Researcher: This site on an SOS-response transcriptional repressor mixes hydrophobic side chains with acidic groups and loop backbone. A binder has to cover the former while giving the latter polar partners or access to water.

The target sequence is MTESIVARNTKRIIDEKCYNKGAIGRKAGYDIKKFSNMLHGRKIITDIDVFNIANALEVEPNELFKE

The starting minibinder, 82 residues long, is GLSSRLRVDLRFESDGGVREATFEVHEGFARTPKQRETSAALRFDQLRNAGEIPPRSRAEARRLRRSILEAIRRAYFRALAQ

Folding the sequences together gives this model.
Amino acid sequence: MTESIVARNTKRIIDEKCYNKGAIGRKAGYDIKKFSNMLHGRKIITDIDVFNIANALEVEPNELFKE
Amino acid sequence: GLSSRLRVDLRFESDGGVREATFEVHEGFARTPKQRETSAALRFDQLRNAGEIPPRSRAEARRLRRSILEAIRRAYFRALAQ
């Protein structure tokens, strides 16, 4: 199983912008356990999740699909 | 709204054969061309991660993404006609 491109880009952007992972997860509407599970492939990221995460990171959704 | 779901049926070629997939897209994430493109990219990624479409070439990837996009578009406009 390969890593989700969304999860990879979310982690990259958090690191690049020096964001707090917990704060981003809460801003996206998730508790830290659920958000961590998304980023580590234990929970599926849906289209609604992409929208919530992109909004929290203040990026366009397509940024989460960069190779 | 975002709670409404469109059922999207997809047929595509992979590994020398025809495959079929059914998935759901929230209507609120399919209303604009940009939303449909993002939804198609997500579905492509999900199929790849599940091993449903081992990448062969960029041309095959582009064809599949376009097919997914067209399937989402069809499902959305069919729902509007209801």

How do they meet?

Modeller: Every structure and change in binding here is computed, not measured. The binder's first helix lays Thr38, Ala41 and Leu42 against target Phe65, while its Asp45, Gln46 and Asn49 form hydrogen bonds. Binder His26, on the second strand, and Phe29, in a loop, both meet target Asp47.

Researcher: What does Glu20Thr/Thr38Ile do to the binder?

Modeller: Computed binding goes up sharply, and this variant becomes the parent, the design that later replacements build on. Thr38 touches only target Phe65, whereas Ile38 also reaches Phe51, Pro61 and Asn62. Binder Asn49 settles against target Thr2, though binder His26 loses its hold on Asp47. Position 20, on the second strand, makes no lasting contact either way. A nonpolar side chain plausibly suits this largely hydrophobic patch, but neither replacement is tested alone.

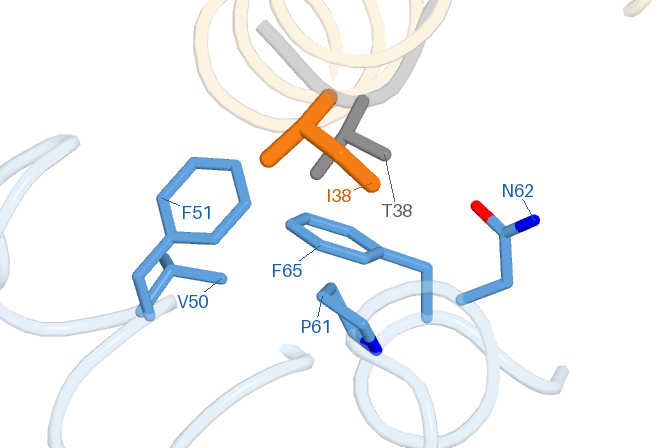
Thr38Ile, with the old side chain gray, the new one orange, and target Val50, Phe51, Pro61, Asn62 and Phe65 blue. In every panel, a dashed line is a polar contact in that particular model; only those that persist from model to model count as bonds in the text.

Researcher: What about Leu2Pro?

Modeller: Predicted affinity is lower, so the parent stays. Neither residue at this loop position keeps in touch with the target, and the contacts do not explain the drop.

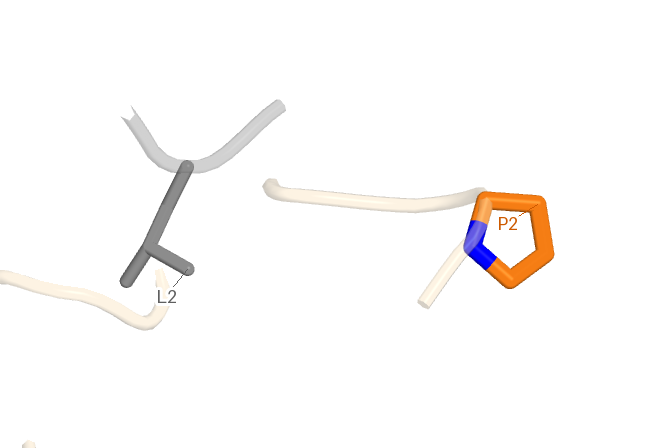
Leu2Pro, with the old binder laid onto the new pose and no target residue close enough to draw.

Researcher: And Ala41Met/Asn49His, both on the first helix?

Modeller: This variant is expected to be a weaker binder and is set aside. Met41 rests on target Phe65, as alanine does. His49 hydrogen-bonds to the backbone of target Thr2 in place of asparagine's packing, and binder Asp45 gains a hydrogen bond to target Ser4. The new bonds may not repay the cost of shedding water, though either replacement could be responsible.

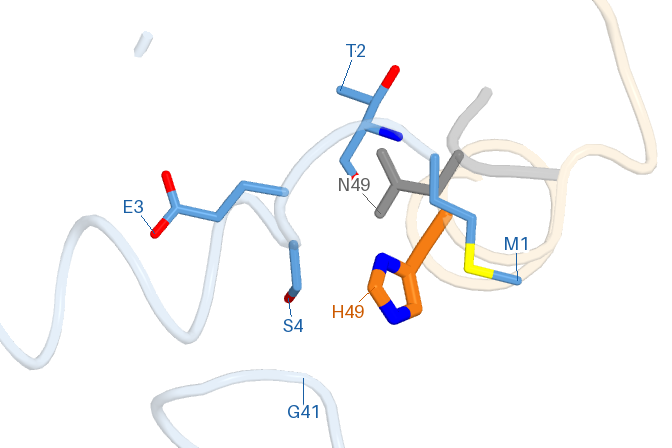
Asn49His beside target Met1, Thr2, Glu3, Ser4 and Gly41.

Researcher: How does Phe29Ile/Arg65Asp fare?

Modeller: By the model it is far less likely to bind, and it has no reliable placement on the target. In the parent, which stays, Phe29 covers target Asp47, Ile48 and Phe51, and Arg65 on the second helix forms a salt bridge with target Glu67. Aspartate there would set acid against acid, a plausible penalty, but losing the ring may also matter.

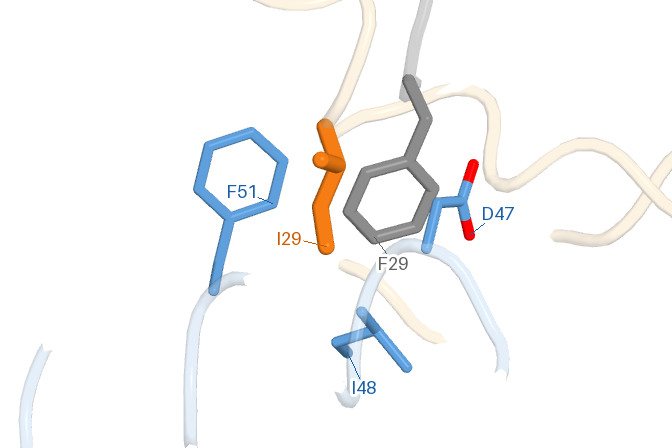
Phe29Ile with target Asp47, Ile48 and Phe51.

Researcher: What happens with Ala41Lys?

Modeller: Predicted affinity is higher, making this the new parent. Lysine keeps alanine's contact with target Phe65 and adds a hydrogen bond to Asn62. Its flexible chain can lie along a ring while presenting a polar tip, which may suit this spot, though the bond itself need not be the cause.

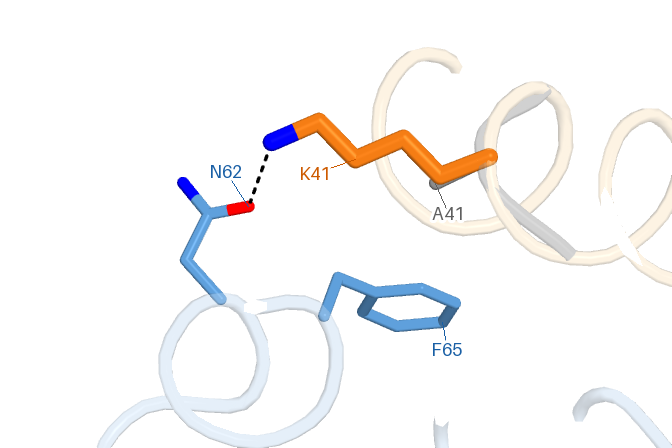
Ala41Lys with target Asn62 and Phe65.

Researcher: And Lys41His at the same position?

Modeller: Computed binding falls steeply, so lysine stays. No dependable bound arrangement emerges to compare with lysine's contacts at target Asn62 and Phe65. Perhaps a rigid ring fits poorly where a flexible chain can adjust.

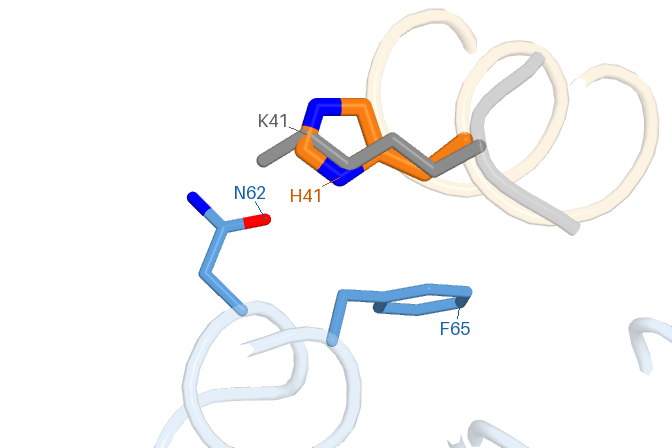
Lys41His with target Asn62 and Phe65.

Researcher: What does Gln35Tyr do?

Modeller: Predicted affinity is about the same, and the parent keeps glutamine. Both side chains lean on target Phe51 from the first helix, so the aromatic ring finds no additional partner.

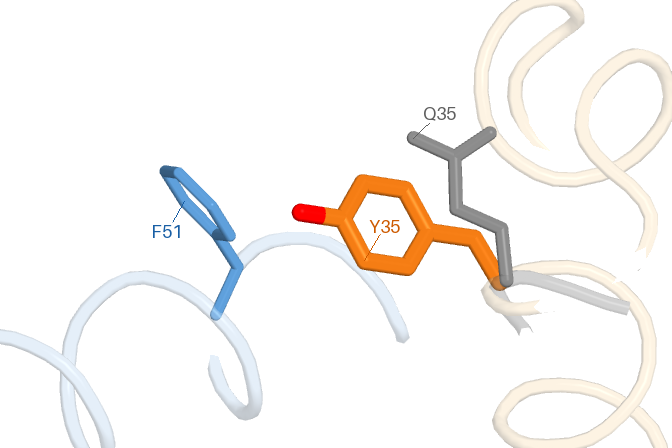
Gln35Tyr beside target Phe51.

Researcher: What about Leu2Pro/Arg43Ala?

Modeller: This variant is expected to be a stronger binder, and both replacements carry forward. Position 2 still has no lasting contact. On the first helix, Ala43 gives up arginine's salt bridge to target Asp47, while binder His26 regains its packing and hydrogen bonds with that aspartate, including one through backbone. Arginine may compete with His26 for the same partner. Since Leu2Pro alone lowers computed binding in an earlier parent, Arg43Ala is the likelier contributor.

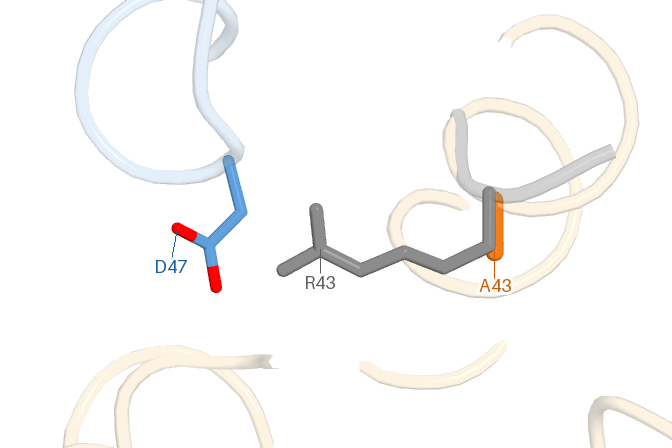
Arg43Ala beside target Asp47.

Researcher: How does Val25Leu/Arg48Pro compare?

Modeller: Predicted affinity is much lower, and the parent stands. Strand position 25 only grazes target Asp47 with either residue. Pro48 loses arginine's salt bridge to target Glu67, and binder Asn49 comes away from target Thr2. Proline also lacks the amide hydrogen that helical bonding uses, so it may distort the first helix.

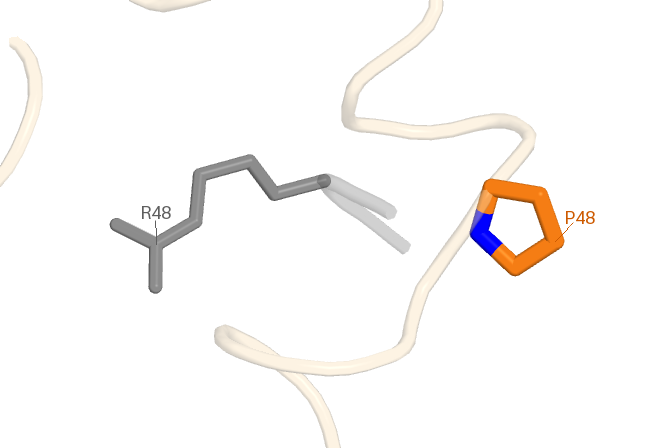
Arg48Pro, with the old binder laid onto the new pose and no target residue near enough to show.

Researcher: And Leu42Phe/Gln46Leu?

Modeller: Computed binding goes down a long way, so neither is kept. Leu42 sits among target Thr46, Asp47, Val50 and Phe65, and phenylalanine there loses Val50. Leu46 cannot make glutamine's hydrogen bond to the backbone of target Ile45. Binder Gln35 also leaves target Phe51, and binder Ile38 leaves Phe65. The bulkier ring, the missing bond or both may unseat the helix.

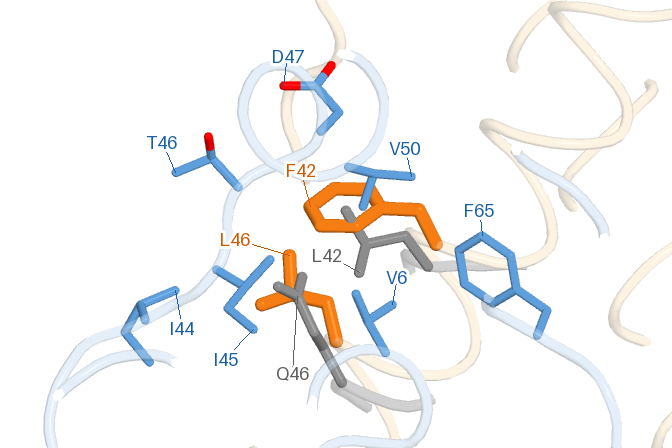
Leu42Phe/Gln46Leu among target Val6, Ile44, Ile45, Thr46, Asp47, Val50 and Phe65.

Researcher: What comes of Phe29Leu/Lys34Arg?

Modeller: Computed binding is essentially level, and the parent is retained. Leu29 keeps phenylalanine's contacts with target Ile48 and Phe51 and adds Asp47. Arg34, on the first helix, preserves lysine's salt bridge to target Glu60, while binder Gln35 slips off Phe51. Each replacement seems to conserve the relevant chemistry, hydrophobic at 29 and positive at 34.

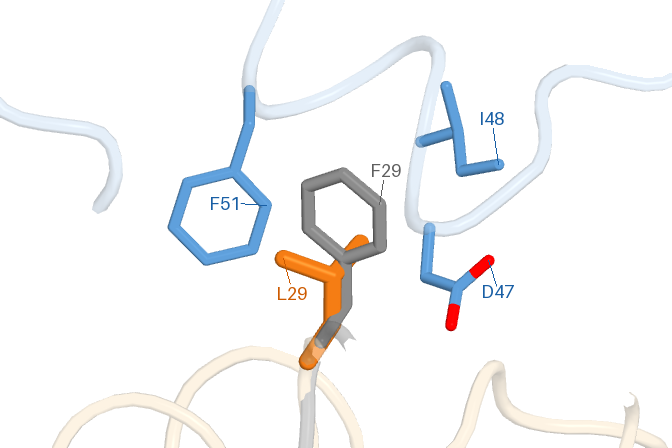
Phe29Leu with target Asp47, Ile48 and Phe51.

Researcher: What about Leu42Met/Asp45Arg?

Modeller: It is expected to be a much weaker binder, with no trustworthy pose, and is dropped. The parent's Asp45 lies against target Ile5 and hydrogen-bonds to its backbone. A carboxylate can accept a bond from a backbone amide, whereas arginine's long, positive side chain cannot. That may explain the loss, although methionine could also disturb the packing at 42.

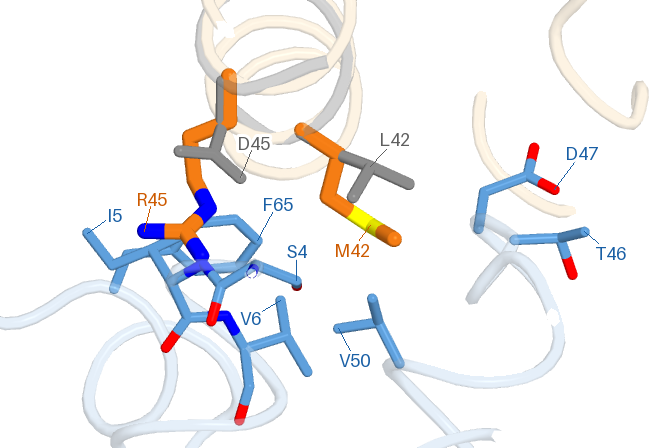
Leu42Met/Asp45Arg laid onto the parent's pose, with target Ser4, Ile5, Val6, Thr46, Asp47, Val50 and Phe65.

Researcher: And Phe29Tyr/Asp45Lys?

Modeller: Predicted affinity drops heavily, leaving the parent in place. The variant cannot be positioned with confidence, so its contacts are unknown. Tyrosine adds a hydroxyl to the ring that meets target Ile48 and Phe51, and lysine removes the acceptor facing Ile5. Charge reversal at 45 is again a suspect, though not an isolated one.

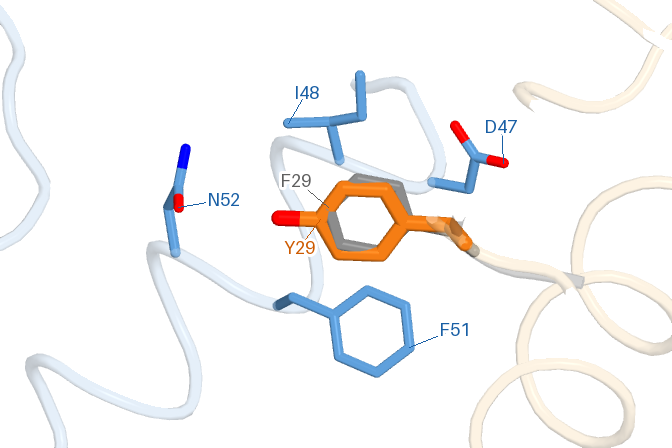
Phe29Tyr with target Asp47, Ile48, Phe51 and Asn52.

Researcher: How does Leu42Gln/Asn49Ile do?

Modeller: The model makes it far less likely to bind and settles on no convincing complex, so the parent stays. Glutamine puts a polar amide where leucine meets target Val50 and Phe65, which is probably costly. Isoleucine replaces the asparagine resting on target Thr2, and its share cannot be separated.

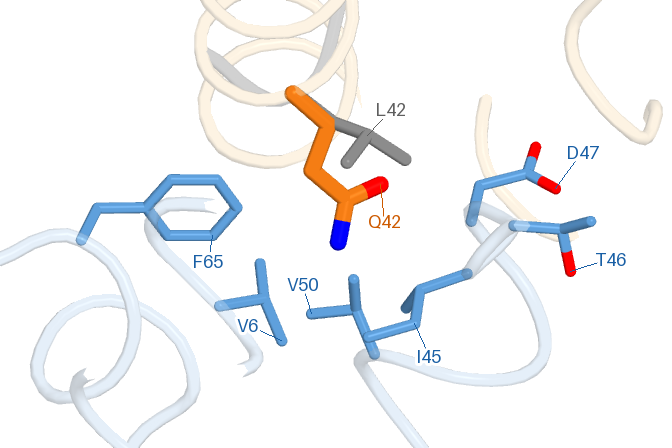
Leu42Gln laid onto the parent's pose, with target Val6, Ile45, Thr46, Asp47, Val50 and Phe65.

Researcher: What does Ser39Leu/Asn49Val do?

Modeller: Computed binding goes up, and this becomes the parent. On the first helix, Ser39 hardly reaches target Asp47, whereas the longer leucine lies against it. Val49 meets target Ser4 instead of Thr2. Binder Asp45 adds packing and a hydrogen bond with Ser4, binder Arg48 trades its Glu67 salt bridge for a hydrogen bond to the backbone of target Glu3, and binder Gln35 loses Phe51. The pair may seat the helix better against the target's N-terminal loop.

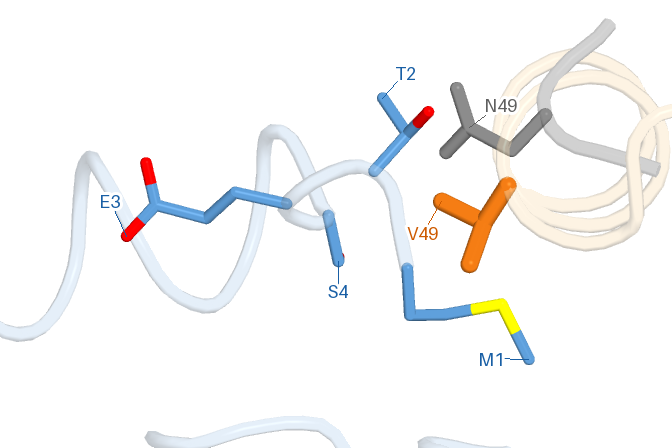
Asn49Val beside target Met1, Thr2, Glu3 and Ser4.

Researcher: And Lys41Ser?

Modeller: Predicted affinity barely moves, and the parent keeps lysine. Serine still touches target Phe65 but lacks the hydrogen bond to Asn62, suggesting that this bond is dispensable here.

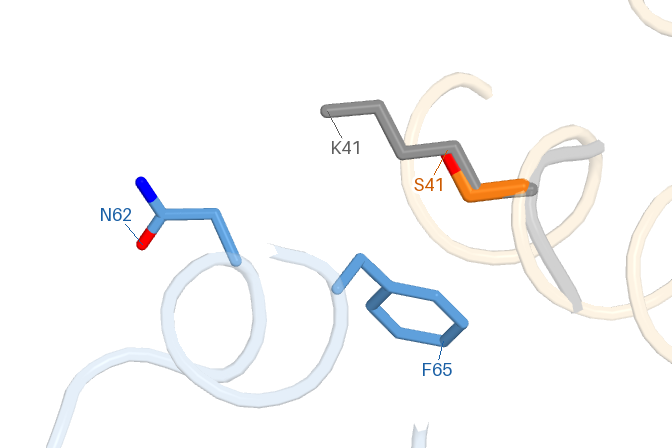
Lys41Ser with target Asn62 and Phe65.

Researcher: Which design comes out best overall?

Modeller: The one carrying Leu2Pro/Glu20Thr/Thr38Ile/Ser39Leu/Ala41Lys/Arg43Ala/Asn49Val. Its predicted affinity is far higher than the starting design's, and its interface is modelled with confidence.

Its sequence is GPSSRLRVDLRFESDGGVRTATFEVHEGFARTPKQREILAKLAFDQLRVAGEIPPRSRAEARRLRRSILEAIRRAYFRALAQ

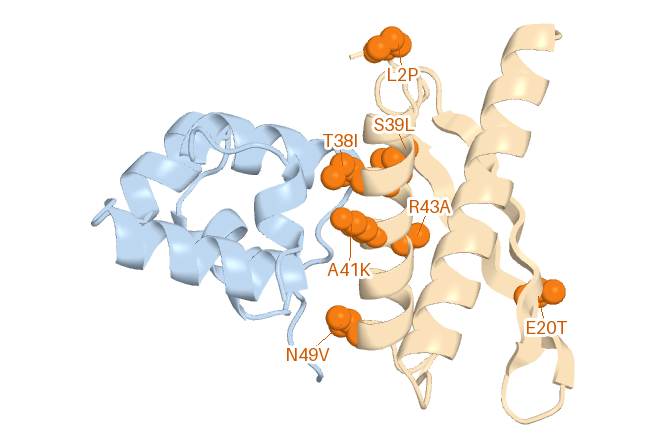
The whole final complex, with the target pale blue, the binder pale orange and side chains that differ from the start as orange spheres.

Researcher: What does this target want from a binder?

Modeller: The predictions favor a helix with aliphatic side chains, Ile38 and Leu42, on the target patch formed by Val50, Phe51, Pro61 and Phe65. Farther along, binder Asp45, Gln46 and Arg48 supply hydrogen bonds to target backbone, and Leu39 and Val49 are favored as a pair. Binder His26 engages target Asp47, apparently more readily with alanine than arginine at 43. Binder position 29 accepts hydrophobic phenylalanine or leucine, and 41 accepts lysine or serine.

The predictions disfavor histidine at 41. On the less direct evidence of paired replacements, they also argue against aromatic or polar residues at 42, positive charge at 45, leucine at 46, proline at 48 and an acid at 65.